The starting design is a 66-residue helical minibinder set against inosine triphosphate pyrophosphatase from a fungus of the leotiomyceta group. All structures and binding effects described here come from computation, not from measurement.

Target sequence: MAPKTLNFITGNANKLTEVKAILGDVVDLQSQSLDLVEVQGTIDDISGDKCRRAAELVKGPVIVEDTCLCFNALKGLPGPYVKWFLYDIGLEGLNNLLAAYDDKSAQAICTFAYSEGPGKEIKIFQGTTDYQLEGHPDLVQQILPISKHHIRD

Starting binder: ESEEEEVKELFEEFFGKYPELFSGGNPKETFKEFFKYLGKKYGNLEVIVEALFLFFQFDFDDDDDD

Modelled complex:
Amino acid sequence: MAPKTLNFITGNANKLTEVKAILGDVVDLQSQSLDLVEVQGTIDDISGDKCRRAAELVKGPVIVEDTCLCFNALKGLPGPYVKWFLYDIGLEGLNNLLAAYDDKSAQAICTFAYSEGPGKEIKIFQGTTDYQLEGHPDLVQQILPISKHHIRD
Amino acid sequence: ESEEEEVKELFEEFFGKYPELFSGGNPKETFKEFFKYLGKKYGNLEVIVEALFLFFQFDFDDDDDD
Repeated sequence: MAPKTLNFITGNANKLTEVKAILGDVVDLQSQSLDLVEVQGTIDDISGDKCRRAAELVKGPVIVEDTCLCFNALKGLPGPYVKWFLYDIGLEGLNNLLAAYDDKSAQAICTFAYSEGPGKEIKIFQGTTDYQLEGHPDLVQQILPISKHHIRD
Repeated sequence: ESEEEEVKELFEEFFGKYPELFSGGNPKETFKEFFKYLGKKYGNLEVIVEALFLFFQFDFDDDDDD
């Protein structure tokens, strides 16, 4: 019996390798790097829309994942937009956003969005991990659990 | 459907039957055997995806012992 195909949409080759190792032969895990539009909205809006678009492109079962970094002092920002901050100001810049605030606490919100295919229901799996963000340029890597395997080199 | 509660219950049942896999010090191997168990028991991908998410929430490959 050939296992069912599951498409994991990621640009992170080490993350894909980790998932393949865990899943073994249980599913036929495929990966693509898709240039998906990310809408403005809540974390659920962004992840859901991204998953819907991915399902239409791959024509089959698909997972997308997003990790958001939310500073409590900034009432959840940068949130789903953290990648733009990383590109433009880096990990040190992210830490510096909190320089004027006593509250250095943060939350990482990890979201998987899954769909069986085009037009099918979007299922959201979401979890939150609390962190204290202080004086550590690589702390964002420690906050993003799904990407930790690749980045901790 | 209540797939999240079902997967958590299945993981606890599996762990209870095979505690030696978890006590072997490598949670990746424990989850790998769990995925094999789920694949044999269920044919739907949603259960597998929820189990994969559960695995990443526990972060077993990194700092379990911190």

The binder's third helix makes most of the contact. Its L45, V49, F53 and neighbors lie against the target's strands, around L6, I63, F112, Y114 and F125, and its E46 forms a salt bridge with target K123. Binder L52, F55 and F56, along with K28 and F35 from the second helix, meet a target helix carrying V19, I22 and L23. Each variant is made from the best design so far, called the baseline, and compared with it.

## Variant 1: E46F and E50R

In the E46F, E50R variant, predicted recognition of the target is far poorer than in the baseline. No reliable bound structure emerges, so only the old contacts offer clues. Binder E46 lies against target Y114 and pairs with K123, while E50 rests on F125. Phenylalanine cannot keep that salt bridge, and arginine adds positive charge near the lysine. Either could be costly, and both are dropped.

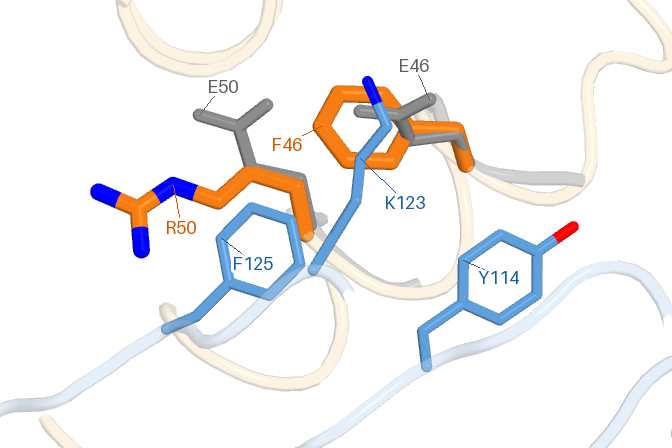
E46F and E50R near target Y114, K123 and F125, with old side chains in gray, new ones in orange and target residues in blue. Only one of the repeated predictions is pictured each time, with dashes for its possible hydrogen bonds; some don't hold up in repeat predictions, and the text doesn't count them.

## Variant 2: F35Y and L45F

The F35Y, L45F variant is expected to bind much more weakly than the baseline, and its placement is uncertain. Binder F35 covers target I22 and L23, and L45 nestles among K4, V27, P61 and Y114. A hydroxyl may be unwelcome on the first, greasy patch, or a ring may crowd the second. The baseline stands.

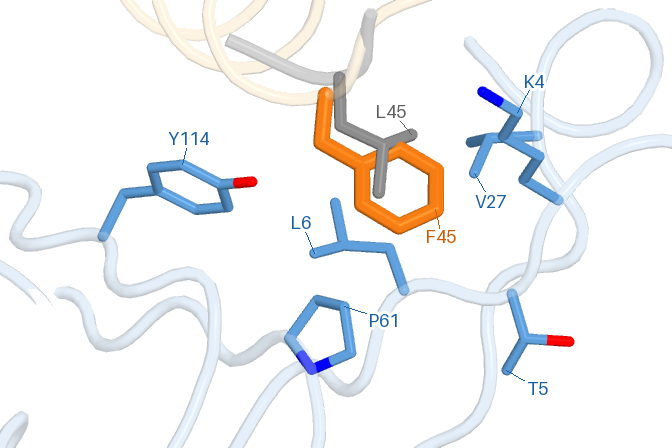
L45F with target K4, L6, V27, P61 and Y114.

## Variant 3: F35W and F53W

The binder bearing F35W and F53W is predicted to engage the target far less tightly than the baseline does. Binder F53 normally lies across target C110, F112, F125 and Q126. Tryptophan may be too large there or at position 35, though without a trustworthy model of the complex that is only an inference. Both phenylalanines stay.

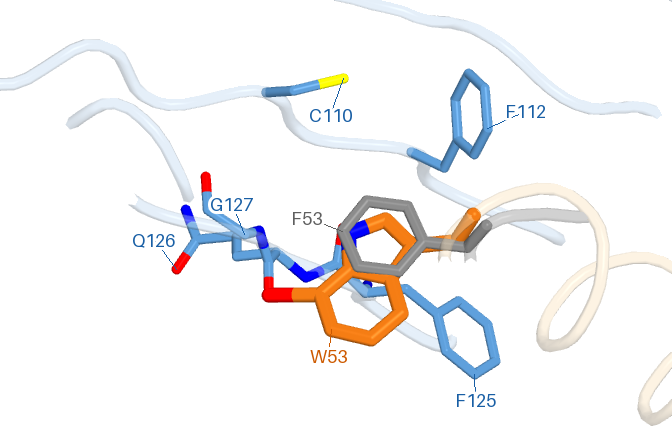
F53W with target C110, F112, F125, Q126 and G127.

## Variant 4: K28I and D62I

With K28I and D62I, the binder is expected to bind about as well as the baseline. Binder position 62, previously without a steady partner, now meets target T67, L69, V82, L86 and L144. But the binder shifts: I28 only grazes target I22, where the lysine sat firmly, and F56 trades V19 for I22. Gains and losses may cancel, and neither edit is kept.

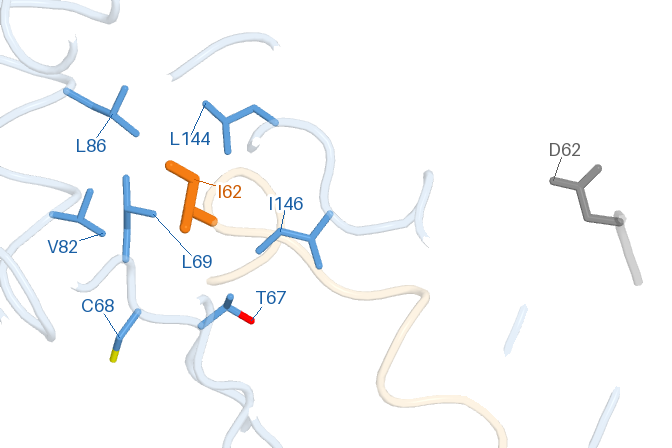
D62I near target T67, L69, V82, L86 and L144, with the old binder laid onto the new pose.

## Variant 5: K32W, F55Y, D61Y and D62I

Should K32W, F55Y, D61Y and D62I be adopted, the target is predicted to be held more weakly. The variant finds no convincing placement. Of these binder positions, only 55 has a firm contact in the baseline, with target I22, while K32 brushes A21 and I22, and D61 brushes R152. Such sparse contacts do not explain the loss. The set is discarded.

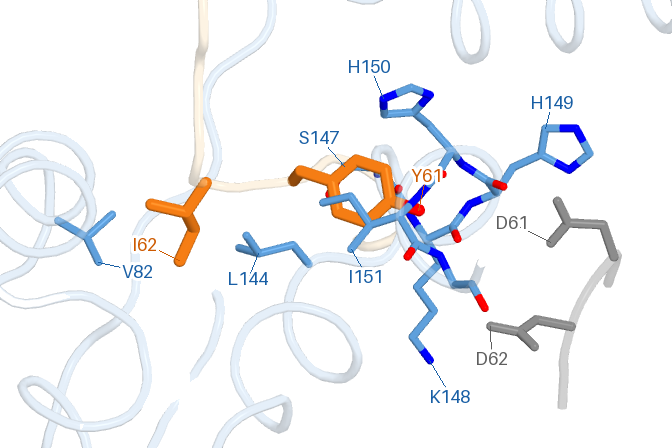
D62I and D61Y near target V82, L144 and R152, with the variant laid onto the earlier design's pose.

## Variant 6: E3H, F35Y, K36D and D59N

In the variant with E3H, F35Y, K36D and D59N, computed recognition is poorer than in the baseline, with no dependable bound structure. Binder E3 and K36 only skim the target, and D59 has no steady partner. F35Y again puts a hydroxyl near target I22 and L23, which makes it a suspect, but the changes in charge could matter too. None is retained.

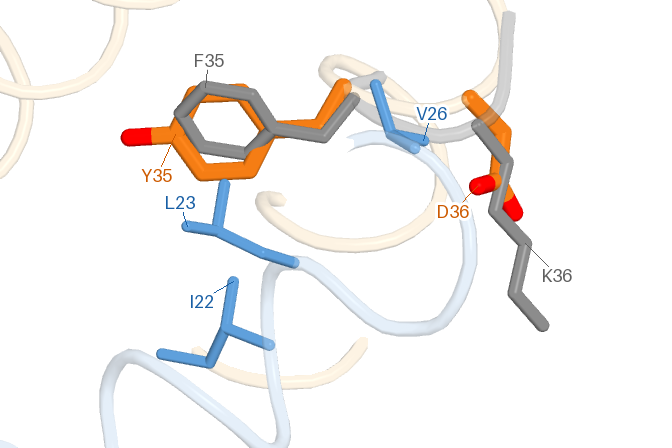
F35Y and K36D with target I22, L23 and V26.

## Variant 7: K28I, E50I, F60L and D63L

The variant with K28I, E50I, F60L and D63L is predicted to bind more strongly than the baseline. Binder I28 keeps the contact with target I22, and I50 the one with F125, so nonpolar side chains replace charged ones against nonpolar partners. That plausibly helps, although no single edit can be credited. L60 and L63 make no steady contact.

Elsewhere, binder E4 reaches target F125, F31 reaches I22 and I48 reaches V27, while L45 loses Y114. All four edits enter the baseline.

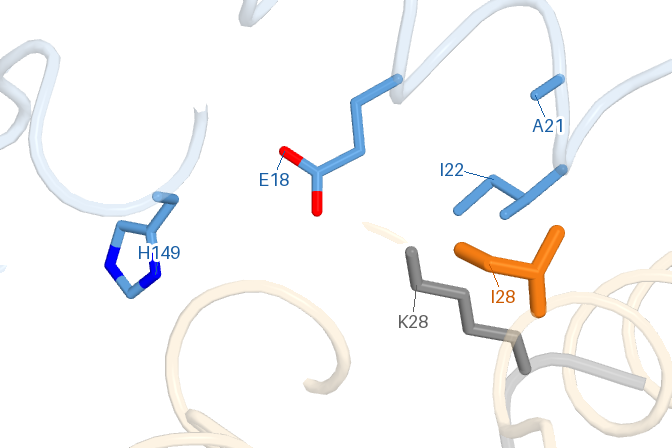
K28I with target E18, A21 and I22.

## Variant 8: K36G, F53L, F56Y and Q57F

The binder bearing K36G, F53L, F56Y and Q57F is modelled as engaging the target far less tightly than the baseline does, and it has no settled position. In the baseline, binder F56 is surrounded by target F8, K15, V19, E65, C110 and F112, leaving perhaps little room for a hydroxyl. Leucine at 53 would cover less of the strands, phenylalanine at 57 adds bulk over target G127, and glycine tends to loosen a helix. Any of these could contribute, and all are dropped.

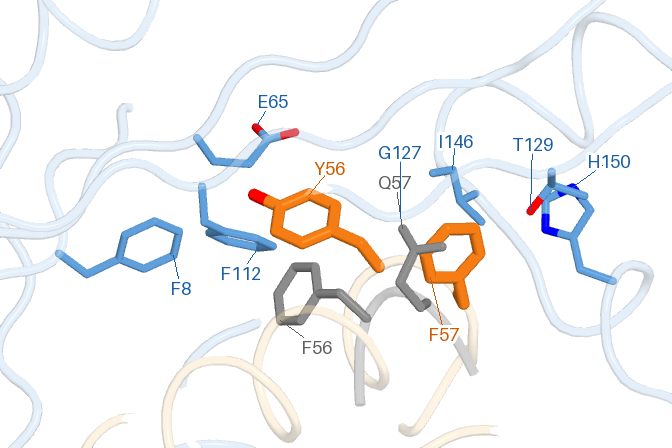
F56Y and Q57F with target F8, E65, F112, G127 and T129.

## Variant 9: G39N and F55Y

G39N and F55Y together leave predicted binding essentially unchanged. Binder Y55 keeps the phenylalanine's contacts with target E18 and I22 and adds a hydrogen bond to E18. Binder N39 settles against target V26, and K36 gains a salt bridge with D25, while I48 loses V27. New polar contacts need not bring a net gain, perhaps because those groups must give up water to form them. The baseline is unchanged.

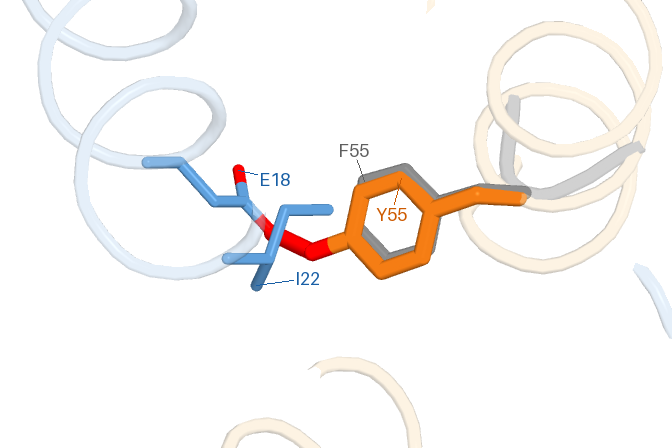
F55Y with target E18 and I22.

## Variant 10: V49Y and D62M

Should V49Y and D62M be adopted, the predicted hold on the target becomes far weaker. No credible complex results. Binder V49 is enclosed by target L6, I63, Y114 and F125, whereas D62 has no steady contact. A tyrosine forced into a space that suits valine is the likelier cause, though it is not tested alone. Neither edit survives.

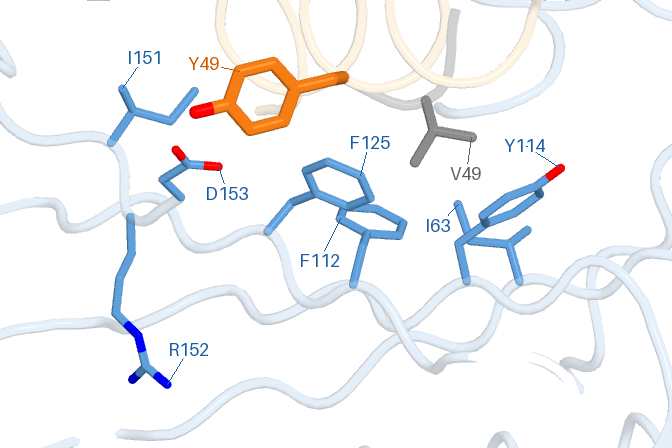
V49Y with target I63, F112, Y114 and F125.

## Variant 11: G24K and F35V

In the G24K, F35V variant, predicted recognition is about equal to that of the baseline. Binder position 24, in a loop, stays clear of the target. V35 keeps target L23 and exchanges I22 for V26, while binder I28 slides from I22 to A21. Position 35 thus appears able to do without a ring if it stays nonpolar. With no gain, the edits are set aside.

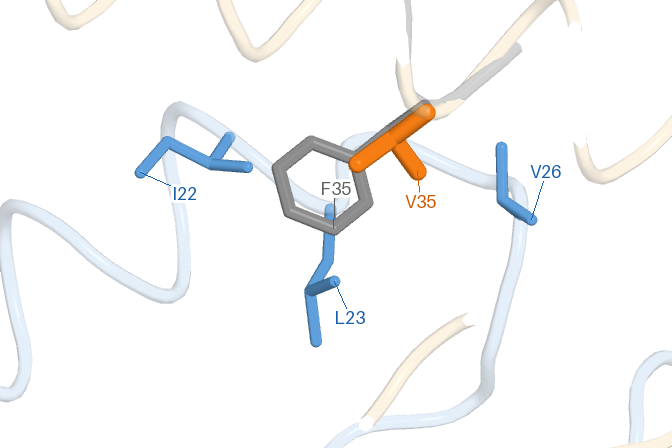
F35V with target I22, L23 and V26.

## Variant 12: L45M, E46R, F53Y and F56Q

The variant with L45M, E46R, F53Y and F56Q is expected to bind far more weakly than the baseline, and its bound position is unresolved. All four edits alter established contacts. Arginine at 46 puts a like charge where the salt bridge with target K123 was, and the edits at 53 and 56 bring polar groups to the hydrophobic surface around target F112. The blame cannot be divided, and the baseline stays.

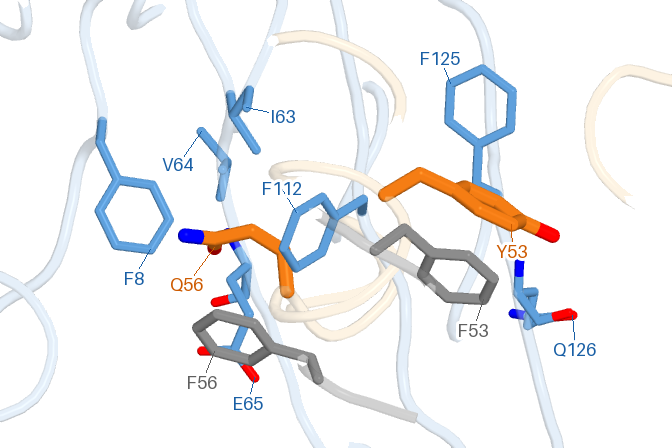
F53Y and F56Q with target F8, E65, F112 and F125, with the variant laid onto the earlier design's pose.

## Variant 13: I28A and I50M

The binder bearing I28A and I50M is expected to engage the target less tightly than the baseline does. Alanine loses target I22 and only grazes A21, while M50 still rests on F125. The binder shifts, gaining contact with target Y114 and G127, but its E4 leaves F125, K32 leaves I22 and I48 leaves V27. Lost bulk at 28 is a plausible cause, though methionine may share responsibility. Both isoleucines remain.

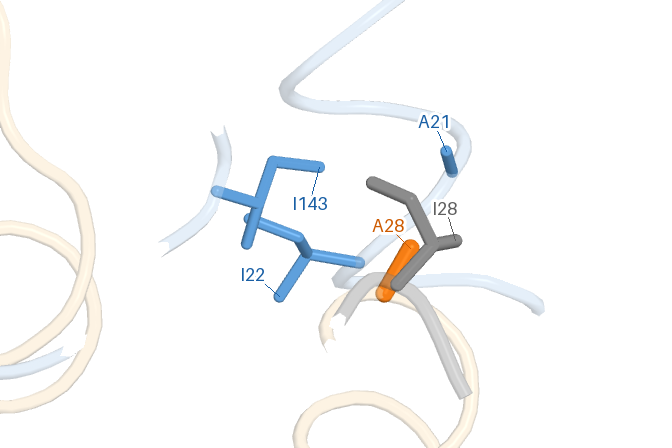
I28A with target A21 and I22.

## Variant 14: F55Y and D64A

F55Y and D64A are predicted to make the binder bind the target better. Binder Y55 lies against target K15, V19 and I22 and hydrogen bonds to E18. A64 meets target Y131, where the aspartate had no steady contact. Nearby, binder F53 gains target G127, Q57 hydrogen bonds to T129 and L63 meets L139.

F55Y brought no predicted gain alongside G39N, so the hydroxyl alone may not be the explanation. Alanine favors helices and removes a charge, which could help this end of the binder lie against the target. Both edits join the baseline.

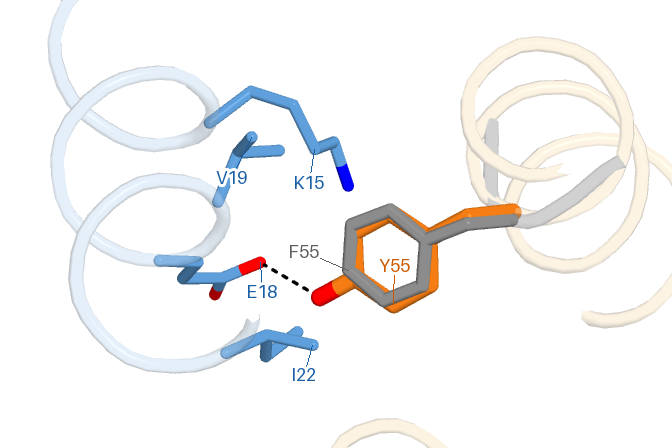
F55Y with target K15, E18, V19 and I22.

## Variant 15: F15I and L52I

Should F15I and L52I be adopted, the target is expected to be held more tightly. Binder I52 keeps target V19 and F112 but exchanges L23 for F8, suggesting that its different branching fits better between the target's helix and strands. Binder I28 also gains target A21, and F56 gains C110. Position 15, in the first helix, has no steady target contact either way, but could act through the binder's own fold. Both edits are carried forward.

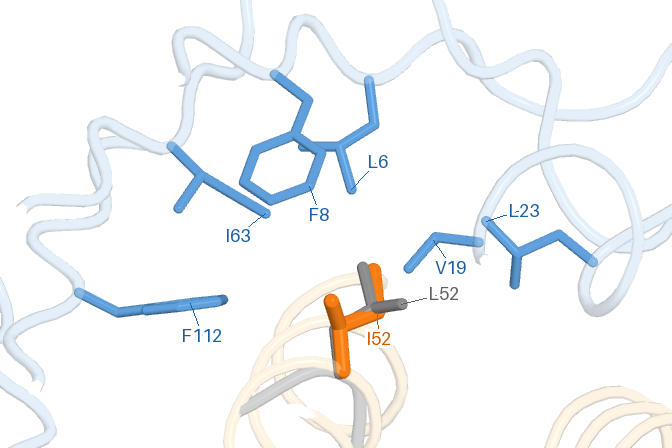
L52I with target F8, V19, L23 and F112.

## Variant 16: Y55F, F56L, L60I and L63I

In the variant with Y55F, F56L, L60I and L63I, predicted recognition is far poorer than in the baseline, and no reliable placement is found. Y55F removes the hydrogen bond to target E18, and F56L shrinks a well-enclosed side chain. By now binder L60 touches target C110 and makes a backbone hydrogen bond to Y131, while L63 sits among Y131, L139, Q142 and I143. Isoleucines could disturb that fit or the helix itself. These conservative-looking edits are all dropped.

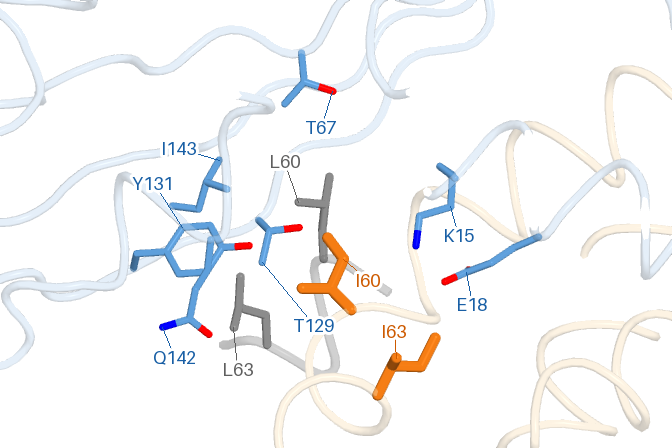
L63I and L60I near target T129, Y131, Q142 and I143, with the variant laid onto the earlier design's pose.

## What the target wants

The best design is variant 15, which carries F15I, K28I, E50I, L52I, F55Y, F60L, D63L and D64A. Its interface is modelled with confidence, and its predicted binding is far better than that of the starting design.

Final binder: ESEEEEVKELFEEFIGKYPELFSGGNPIETFKEFFKYLGKKYGNLEVIVIAIFLYFQFDLDDLADD

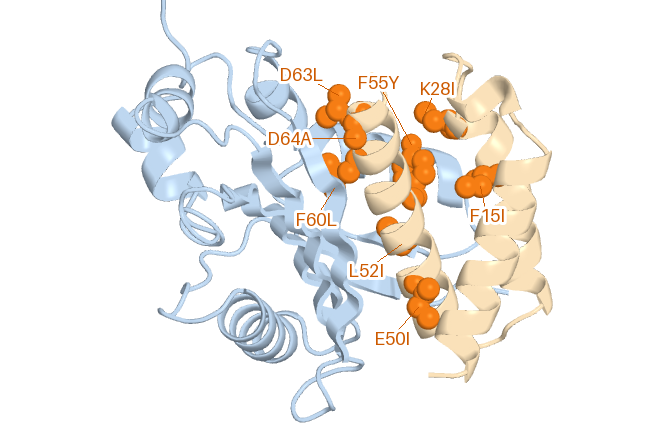
The final complex, with the target in pale blue, the binder in pale orange and side chains that differ from the start as orange spheres.

The predictions favor a closely fitted, mostly nonpolar third helix. On the binder, that means leucine at 45, a small valine at 49, isoleucines at 50 and 52, and phenylalanines at 53 and 56, covering the target's strands around F8, F112 and F125. Binder I28 and a nonpolar residue at 35 suit the target helix at I22 and L23, while L60, L63 and A64 extend the interface toward target Y131.

Polar groups are favored where they have partners: binder E46 with target K123, Y55 with E18, D59 with K15, and Q57 and D61 with T129.

The predictions argue against larger rings at binder positions 35, 45 and 49, losing the acid at 46, shrinking 28 to alanine, and replacing F53 or F56. Because every edit came with others, these preferences are inferred from combinations, and the most consistent is to keep those two phenylalanines.